Designing a minibinder for a DRBM domain-containing protein

The target was a DRBM domain-containing protein from Fomitopsidaceae.

Target sequence: MSTNQDNKPISHWRMELNNIVQKNKALGEVKWDKDYSPHGHQGPWTAVVRINGVEYGTGQGSSKDAAREVAAKMAYEEVVRRLRGE

Starting binder: QQEALGPLDPEEREWLEKRRRRYQETYARRMRDLKKNGGPASEYRFAKRNFRRQMRRYDAMLARSQQ

Predicted structure:
Amino acid sequence: MSTNQDNKPISHWRMELNNIVQKNKALGEVKWDKDYSPHGHQGPWTAVVRINGVEYGTGQGSSKDAAREVAAKMAYEEVVRRLRGE
Amino acid sequence: QQEALGPLDPEEREWLEKRRRRYQETYARRMRDLKKNGGPASEYRFAKRNFRRQMRRYDAMLARSQQ
Repeated sequence: MSTNQDNKPISHWRMELNNIVQKNKALGEVKWDKDYSPHGHQGPWTAVVRINGVEYGTGQGSSKDAAREVAAKMAYEEVVRRLRGE
Repeated sequence: QQEALGPLDPEEREWLEKRRRRYQETYARRMRDLKKNGGPASEYRFAKRNFRRQMRRYDAMLARSQQ
């Protein structure tokens, strides 16, 4: 149970998002916009994820990975809402 | 944890406002395309709800600067 021996977590929610979209291929393709910071590498970073061209999630973080995790969690929740007809 | 970001600086605010505006423009274009192509009502309904939720997210990010 050690995170030091594996790759650093890339995105826990990114994996969850990819899995649920793979299970429901009719939703379309997952695409990520370029991560962005007005000051380059200083952060904070903003990440945006789209599914079939529609923004499903947007997140901010002190790093690219943190921002992507927030965006992926939001997108995952949005996919769940779509699958439940909400 | 959730306070790691701190206040929104002026350049970040301008970037977010510009992106918010572009998202509104892109959304309007997509709605016209859906109407033109005769997309299903369920896709139209979801797009509207998704747009509202994303706009609330942008607004929450912009509200951070008031701290």

All structures and outcomes here were computed from predicted complexes, not measured.

1. E12D shortened a glutamate in the binder's first helix that rested on the target's Pro38 and hydrogen-bonded to its Gln60. The mutant scored below the starting design and could not be placed reliably on the target. Aspartate keeps the charge but is one carbon shorter, so it may have lacked the reach for both partners.

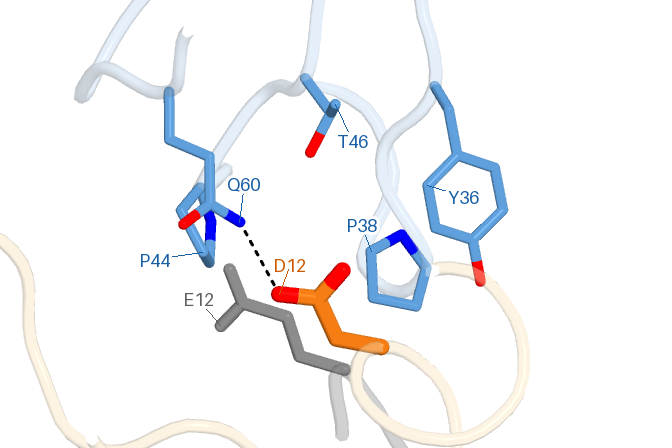
E12D beside the target's Tyr36, Pro38 and Gln60, with the old side chain gray, the new one orange and target residues blue. Each close-up shows one of several predicted models, with close polar atoms joined by dashes; the description keeps to bonds found in a majority of the models.

2. M61G removed the side chain of Met61, in the binder's second helix, which lay against Thr58 and Gln60 on a target strand. The calculation strongly disfavored it, and the binding mode became uncertain. Glycine offers nothing to pack with and tends to loosen helices; either could have mattered.

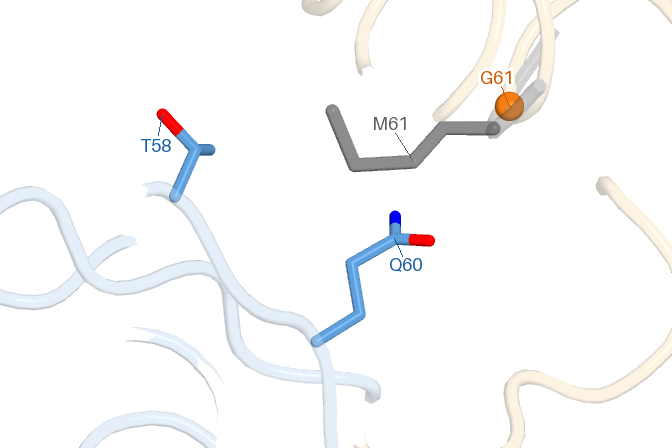
M61G laid onto the earlier design's pose, with the target's Thr58 and Gln60.

3. R53L replaced a second-helix arginine that formed a salt bridge with the target's Glu78 and packed against both that residue and the like-charged Arg81. The modelled interface deteriorated, leaving no dependable placement. Losing the salt bridge probably cost more than was saved by easing any repulsion from Arg81.

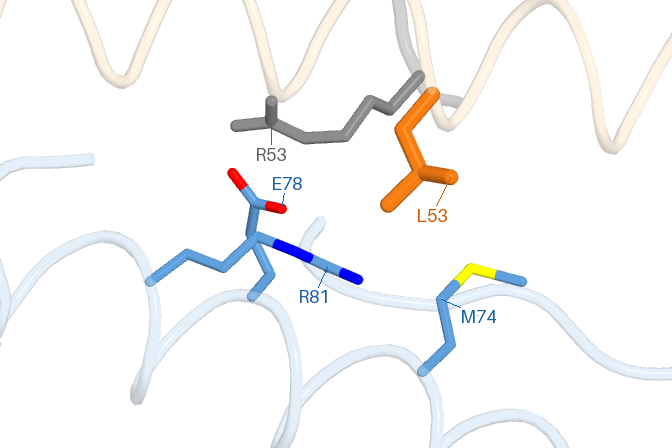
R53L near the target's Met74, Glu78 and Arg81.

4. Q54Y put an aromatic ring in place of the binder's Gln54, which leaned on the target's Glu55 and hydrogen-bonded to both Glu55 and Thr58. It was predicted to be damaging, and the complex was too uncertain to read contacts from. Tyrosine may be too long and rigid to fit against this strand.

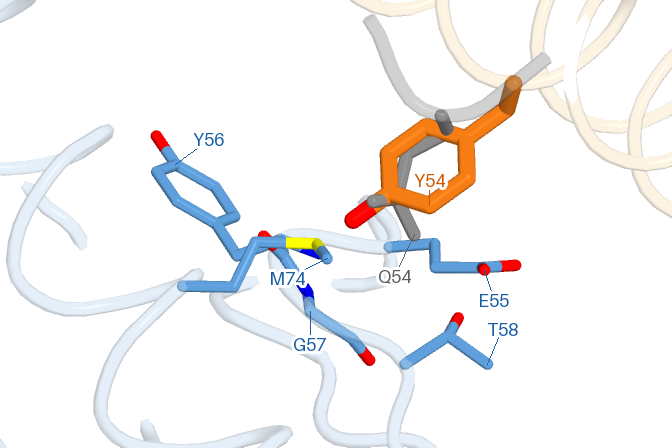
Q54Y with target residues Glu55 through Thr58 and Met74.

5. E11W enlarged Glu11, a first-helix residue that only grazed the target's Pro38. This mutant scored far below the starting design and had no convincing docked arrangement. So faint a contact does not explain the loss, though a bulky indole might crowd the neighboring target loop.

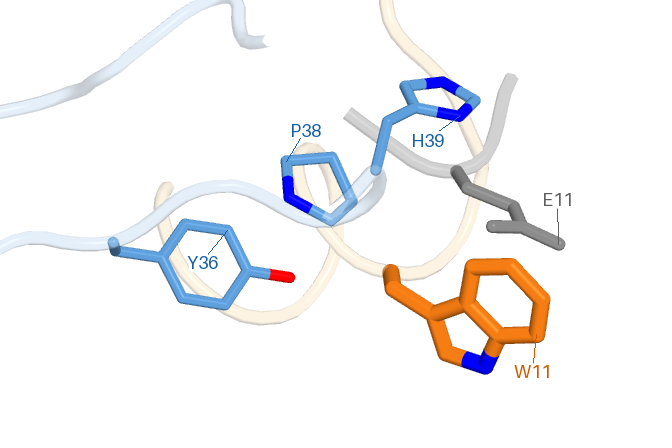
E11W beside the target's Tyr36, Pro38 and His39.

6. F46Y added a hydroxyl to Phe46, in the binder's second helix, whose ring sat against the target's Tyr56, Glu78 and Arg82. Predicted affinity fell sharply, and the binder's position became doubtful. Such a large response to a small addition suggests a snug site with little room for a polar tip.

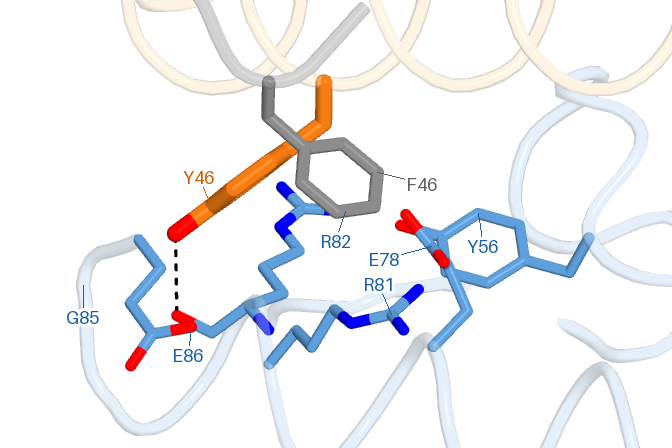
F46Y among the target's Tyr56, Glu78, Arg81 and Arg82.

7. F46E exchanged the same ring, with its contacts to the target's Tyr56, Glu78 and Arg82, for an acid. It was predicted to be very damaging, again without a trustworthy complex. Glutamate could in principle pair with Arg82, but it likely gave up nonpolar packing while bringing a negative charge near Glu78.

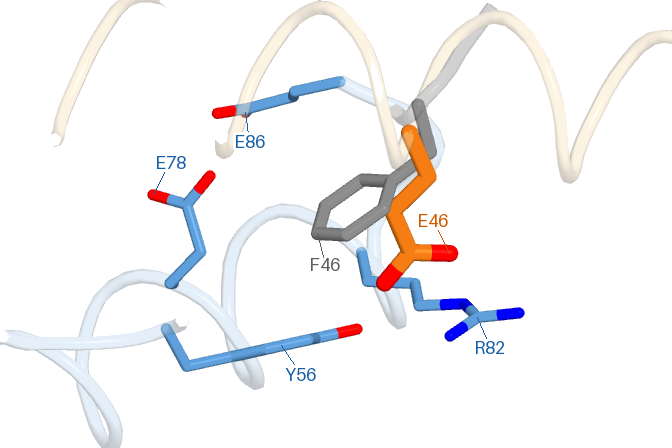
F46E superimposed on the earlier design's pose, with the target's Tyr56, Glu78 and Arg82.

8. D9Q swapped an aspartate in the binder's opening loop, hydrogen-bonded to the target's His39, for a longer, neutral amide. The calculation favored it, making this the best design so far. Gln9 packed against the target's Pro38 instead. Elsewhere, the binder's Glu3 gained a hydrogen bond to the target's Ser62, Gln54 moved its bond from Thr58 to the target's Tyr56 backbone, and Phe46 lost touch with Glu78. The benefit may have come from this wider resettling as much as from glutamine itself.

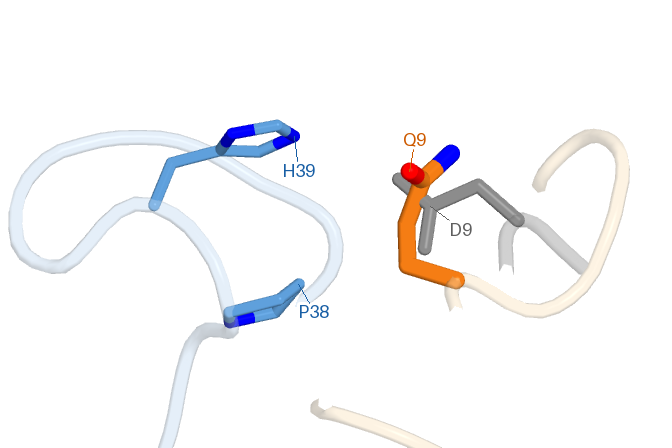
D9Q next to the target's Pro38 and His39.

9. Q54L, added to D9Q, replaced the glutamine that now hydrogen-bonded to the backbone of the target's Tyr56. The modelled interface improved greatly, and the edit was kept. Leu54 packed between the target's Glu55 and Met74, while the binder's Phe46 picked up the target's Val54 and Gln9 reached its His39. A compact, helix-friendly, nonpolar side chain seemed to suit this junction of strand and helix better than an amide or the larger tyrosine.

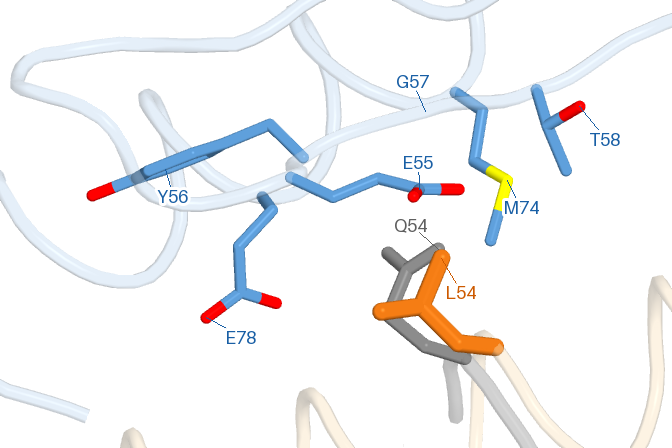
Q54L with the target's Glu55, Tyr56, Gly57 and Met74.

10. R13H changed a first-helix arginine that had no lasting contact with the target. The mutant scored about level with the best design so far, D9Q/Q54L, and was not adopted. Histidine also stayed clear of the target, which probably explains the indifference.

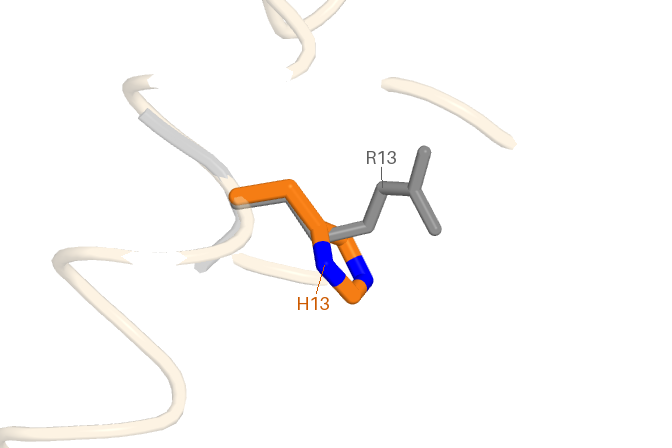
R13H, with no target residue close enough to draw.

11. E11F placed a phenyl ring at the binder's Glu11, which in this design just brushed the target's Tyr36. Predicted affinity dropped steeply, and no reliable binding mode emerged. Together with the tryptophan result, this suggested that large aromatics fit poorly here, although the contacts did not reveal why.

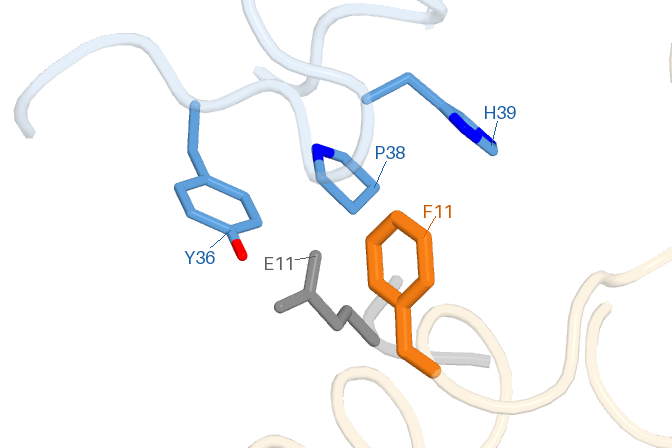
E11F alongside the target's Tyr36, Pro38 and His39.

12. F46H substituted a smaller, polar ring for the binder's Phe46, now nestled among the target's Val54, Tyr56, Glu78 and Arg82. It scored below the best design so far. His46 still touched Arg82 and hydrogen-bonded to it and to the target's Glu86 backbone, but lost the rest of the packing. The new bonds apparently could not replace a close nonpolar fit, consistent with the tyrosine and glutamate results.

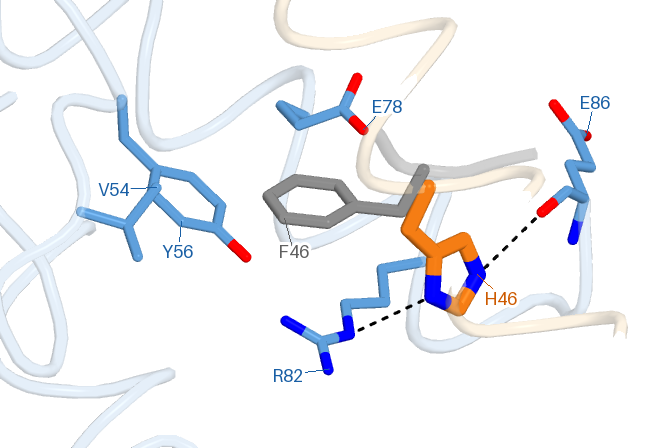
F46H with the target's Val54, Tyr56, Glu78, Arg82 and Glu86.

13. R53Y altered a binder arginine that by now packed against the target's Met74 and Glu78, kept its salt bridge to Glu78, and hydrogen-bonded to the backbones of Tyr56 and Met74. The modelled interface deteriorated badly, and the binder's placement became unclear. Like leucine, tyrosine presumably could not stand in for a charged group that donates hydrogen bonds in several directions.

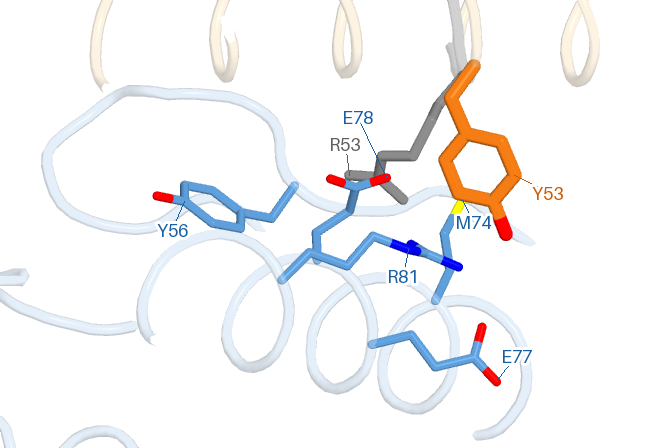
R53Y near the target's Tyr56, Met74, Glu78 and Arg81.

14. R19V replaced a first-helix arginine that formed salt bridges with the target's Asp33 and Glu55, close to its positively charged Arg50. The mutant was heavily disfavored by the calculation and yielded no credible complex. Valine is short, uncharged and a poor helix former, so it probably left both acids without their partner.

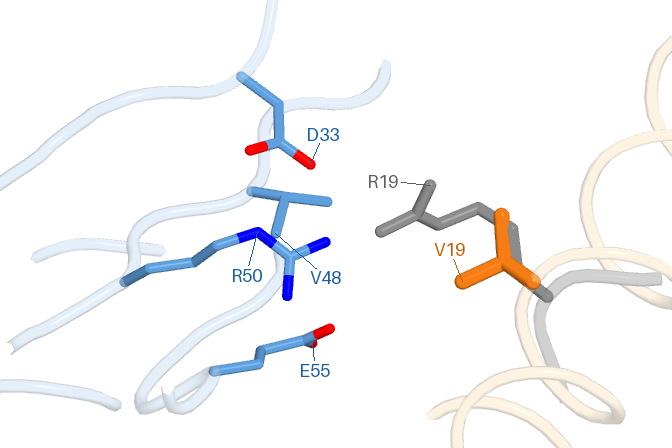
R19V with the target's Asp33, Val48, Arg50 and Glu55.

15. R57K traded one long cation for another in the binder's second helix, where Arg57 lay on the target's Thr58 and Met74 and hydrogen-bonded to the Thr58 backbone. It was predicted to be tolerated, without a gain, and was not kept. Lys57 preserved the packing but not the hydrogen bond, suggesting that the aliphatic stem did most of the work.

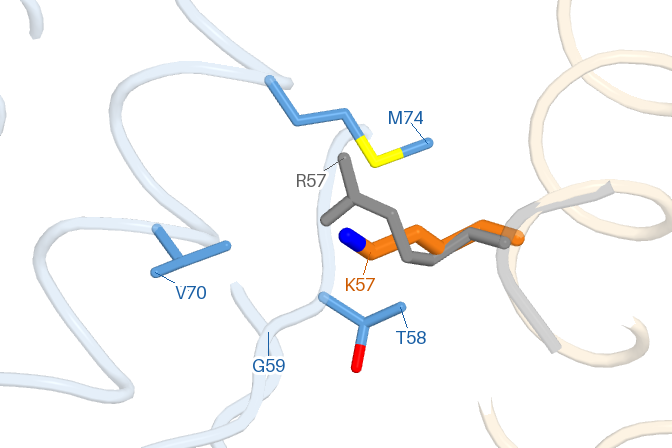
R57K against the target's Thr58 and Met74.

16. Y23L replaced a first-helix tyrosine that rested on the target's Glu55 and hydrogen-bonded to both Glu55 and Arg50. The edit was predicted to be advantageous, and D9Q/Y23L/Q54L became the best design so far. Leu23 made no persistent contact with the target, so the contacts did not account for the gain. Leucine may have steadied the helix or left the nearby charged residues more room.

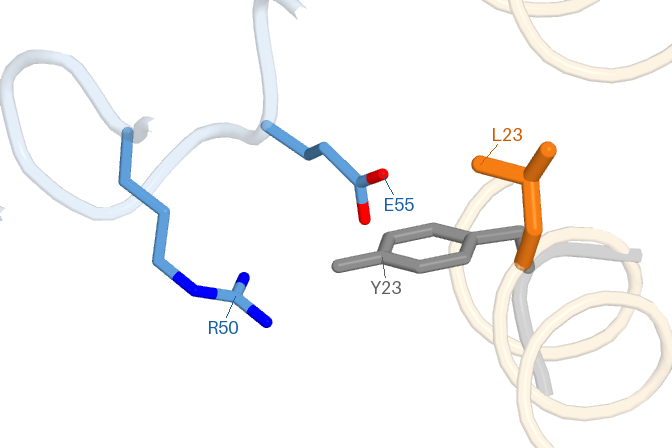
Y23L near the target's Arg50 and Glu55.

17. R57K was tried on this new background, where the binder's Arg57 still packed on the target's Thr58 and Met74 and bonded to the Thr58 backbone. Predicted affinity was essentially unchanged, and arginine stayed. Lysine again held the packing alone, and the binder's Glu3 lost its bond to the target's Ser62. Neither hydrogen bond appeared essential.

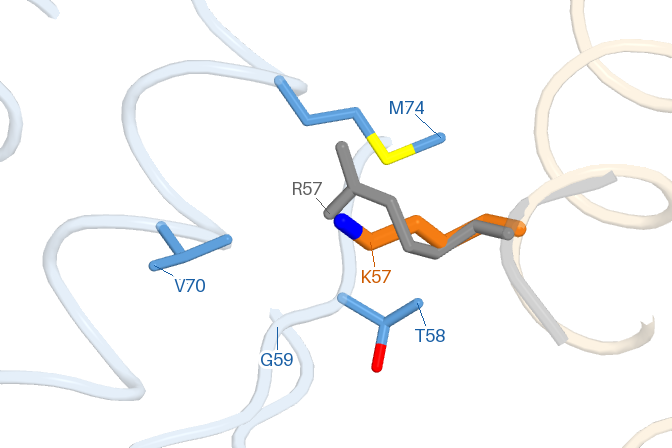
R57K with the target's Thr58, Gly59, Val70 and Met74.

18. E11D shortened the binder's Glu11, whose backbone now hydrogen-bonded to the target's Tyr36. The calculation had no real preference, so the edit was not carried forward. Asp11 kept that bond, which needs no particular side chain, although the binder's Arg19 slipped off the target's Val48 and Glu3 off its Ser62. A small acid seemed to be accommodated where the aromatics were not.

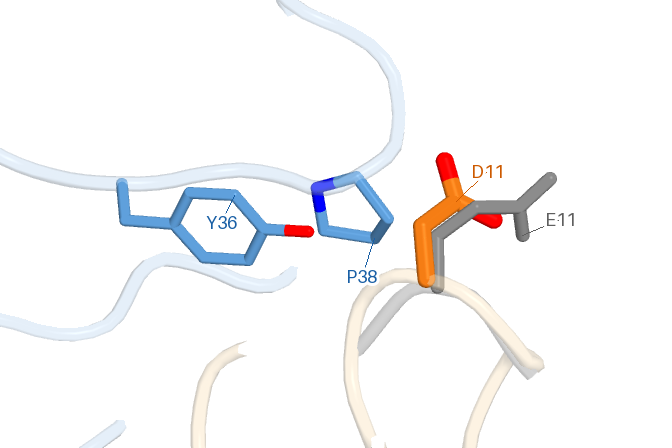
E11D beside the target's Tyr36 and Pro38.

19. Q9D restored the binder's original aspartate in place of Gln9, which lay against the target's Pro38 and His39. The mutant scored on a par with the best design so far, and glutamine was retained. Asp9 packed against Pro38 alone. The earlier advantage of glutamine therefore seemed to depend on context, fading once Leu23 and Leu54 were present.

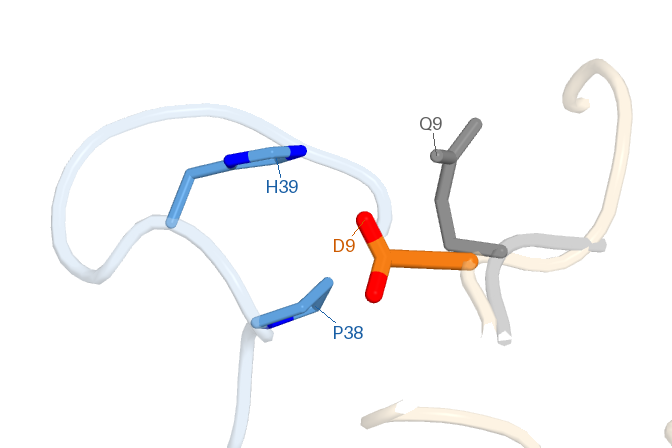
Q9D next to the target's Pro38 and His39.

The best design overall was D9Q/Y23L/Q54L. It scored far above the starting design, and its interface was predicted with confidence.

Final binder: QQEALGPLQPEEREWLEKRRRRLQETYARRMRDLKKNGGPASEYRFAKRNFRRLMRRYDAMLARSQQ

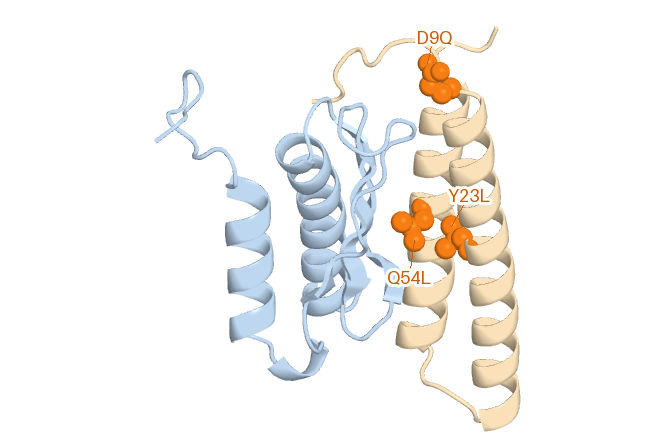
The whole final complex, with the target pale blue, the binder pale orange and the side chains that differ from the start as orange spheres.

For this target, the predictions favor a binder whose second helix packs closely where the target's strands meet its helix. That means phenylalanine at binder position 46, against the target's Val54, Tyr56, Glu78 and Arg82, and leucine at 54, against its Glu55, Gly57 and Met74. Methionine at 61 is preferred to glycine, and either arginine or lysine at 57 can cover the target's Thr58 and Met74.

The predictions also favor long charged side chains in particular places: binder Arg53 for the target's Glu78 and nearby backbone, Arg19 for its Asp33 and Glu55, and Glu12 for its Pro38 and Gln60. Leucine is preferred to tyrosine at binder position 23, for reasons that remain unclear, while positions 9 and 13 appear more forgiving. The changes they disfavor are polar or charged replacements at 46, tyrosine at 54, large aromatics at 11, a shorter acid at 12, and loss of the arginine at 19 or 53.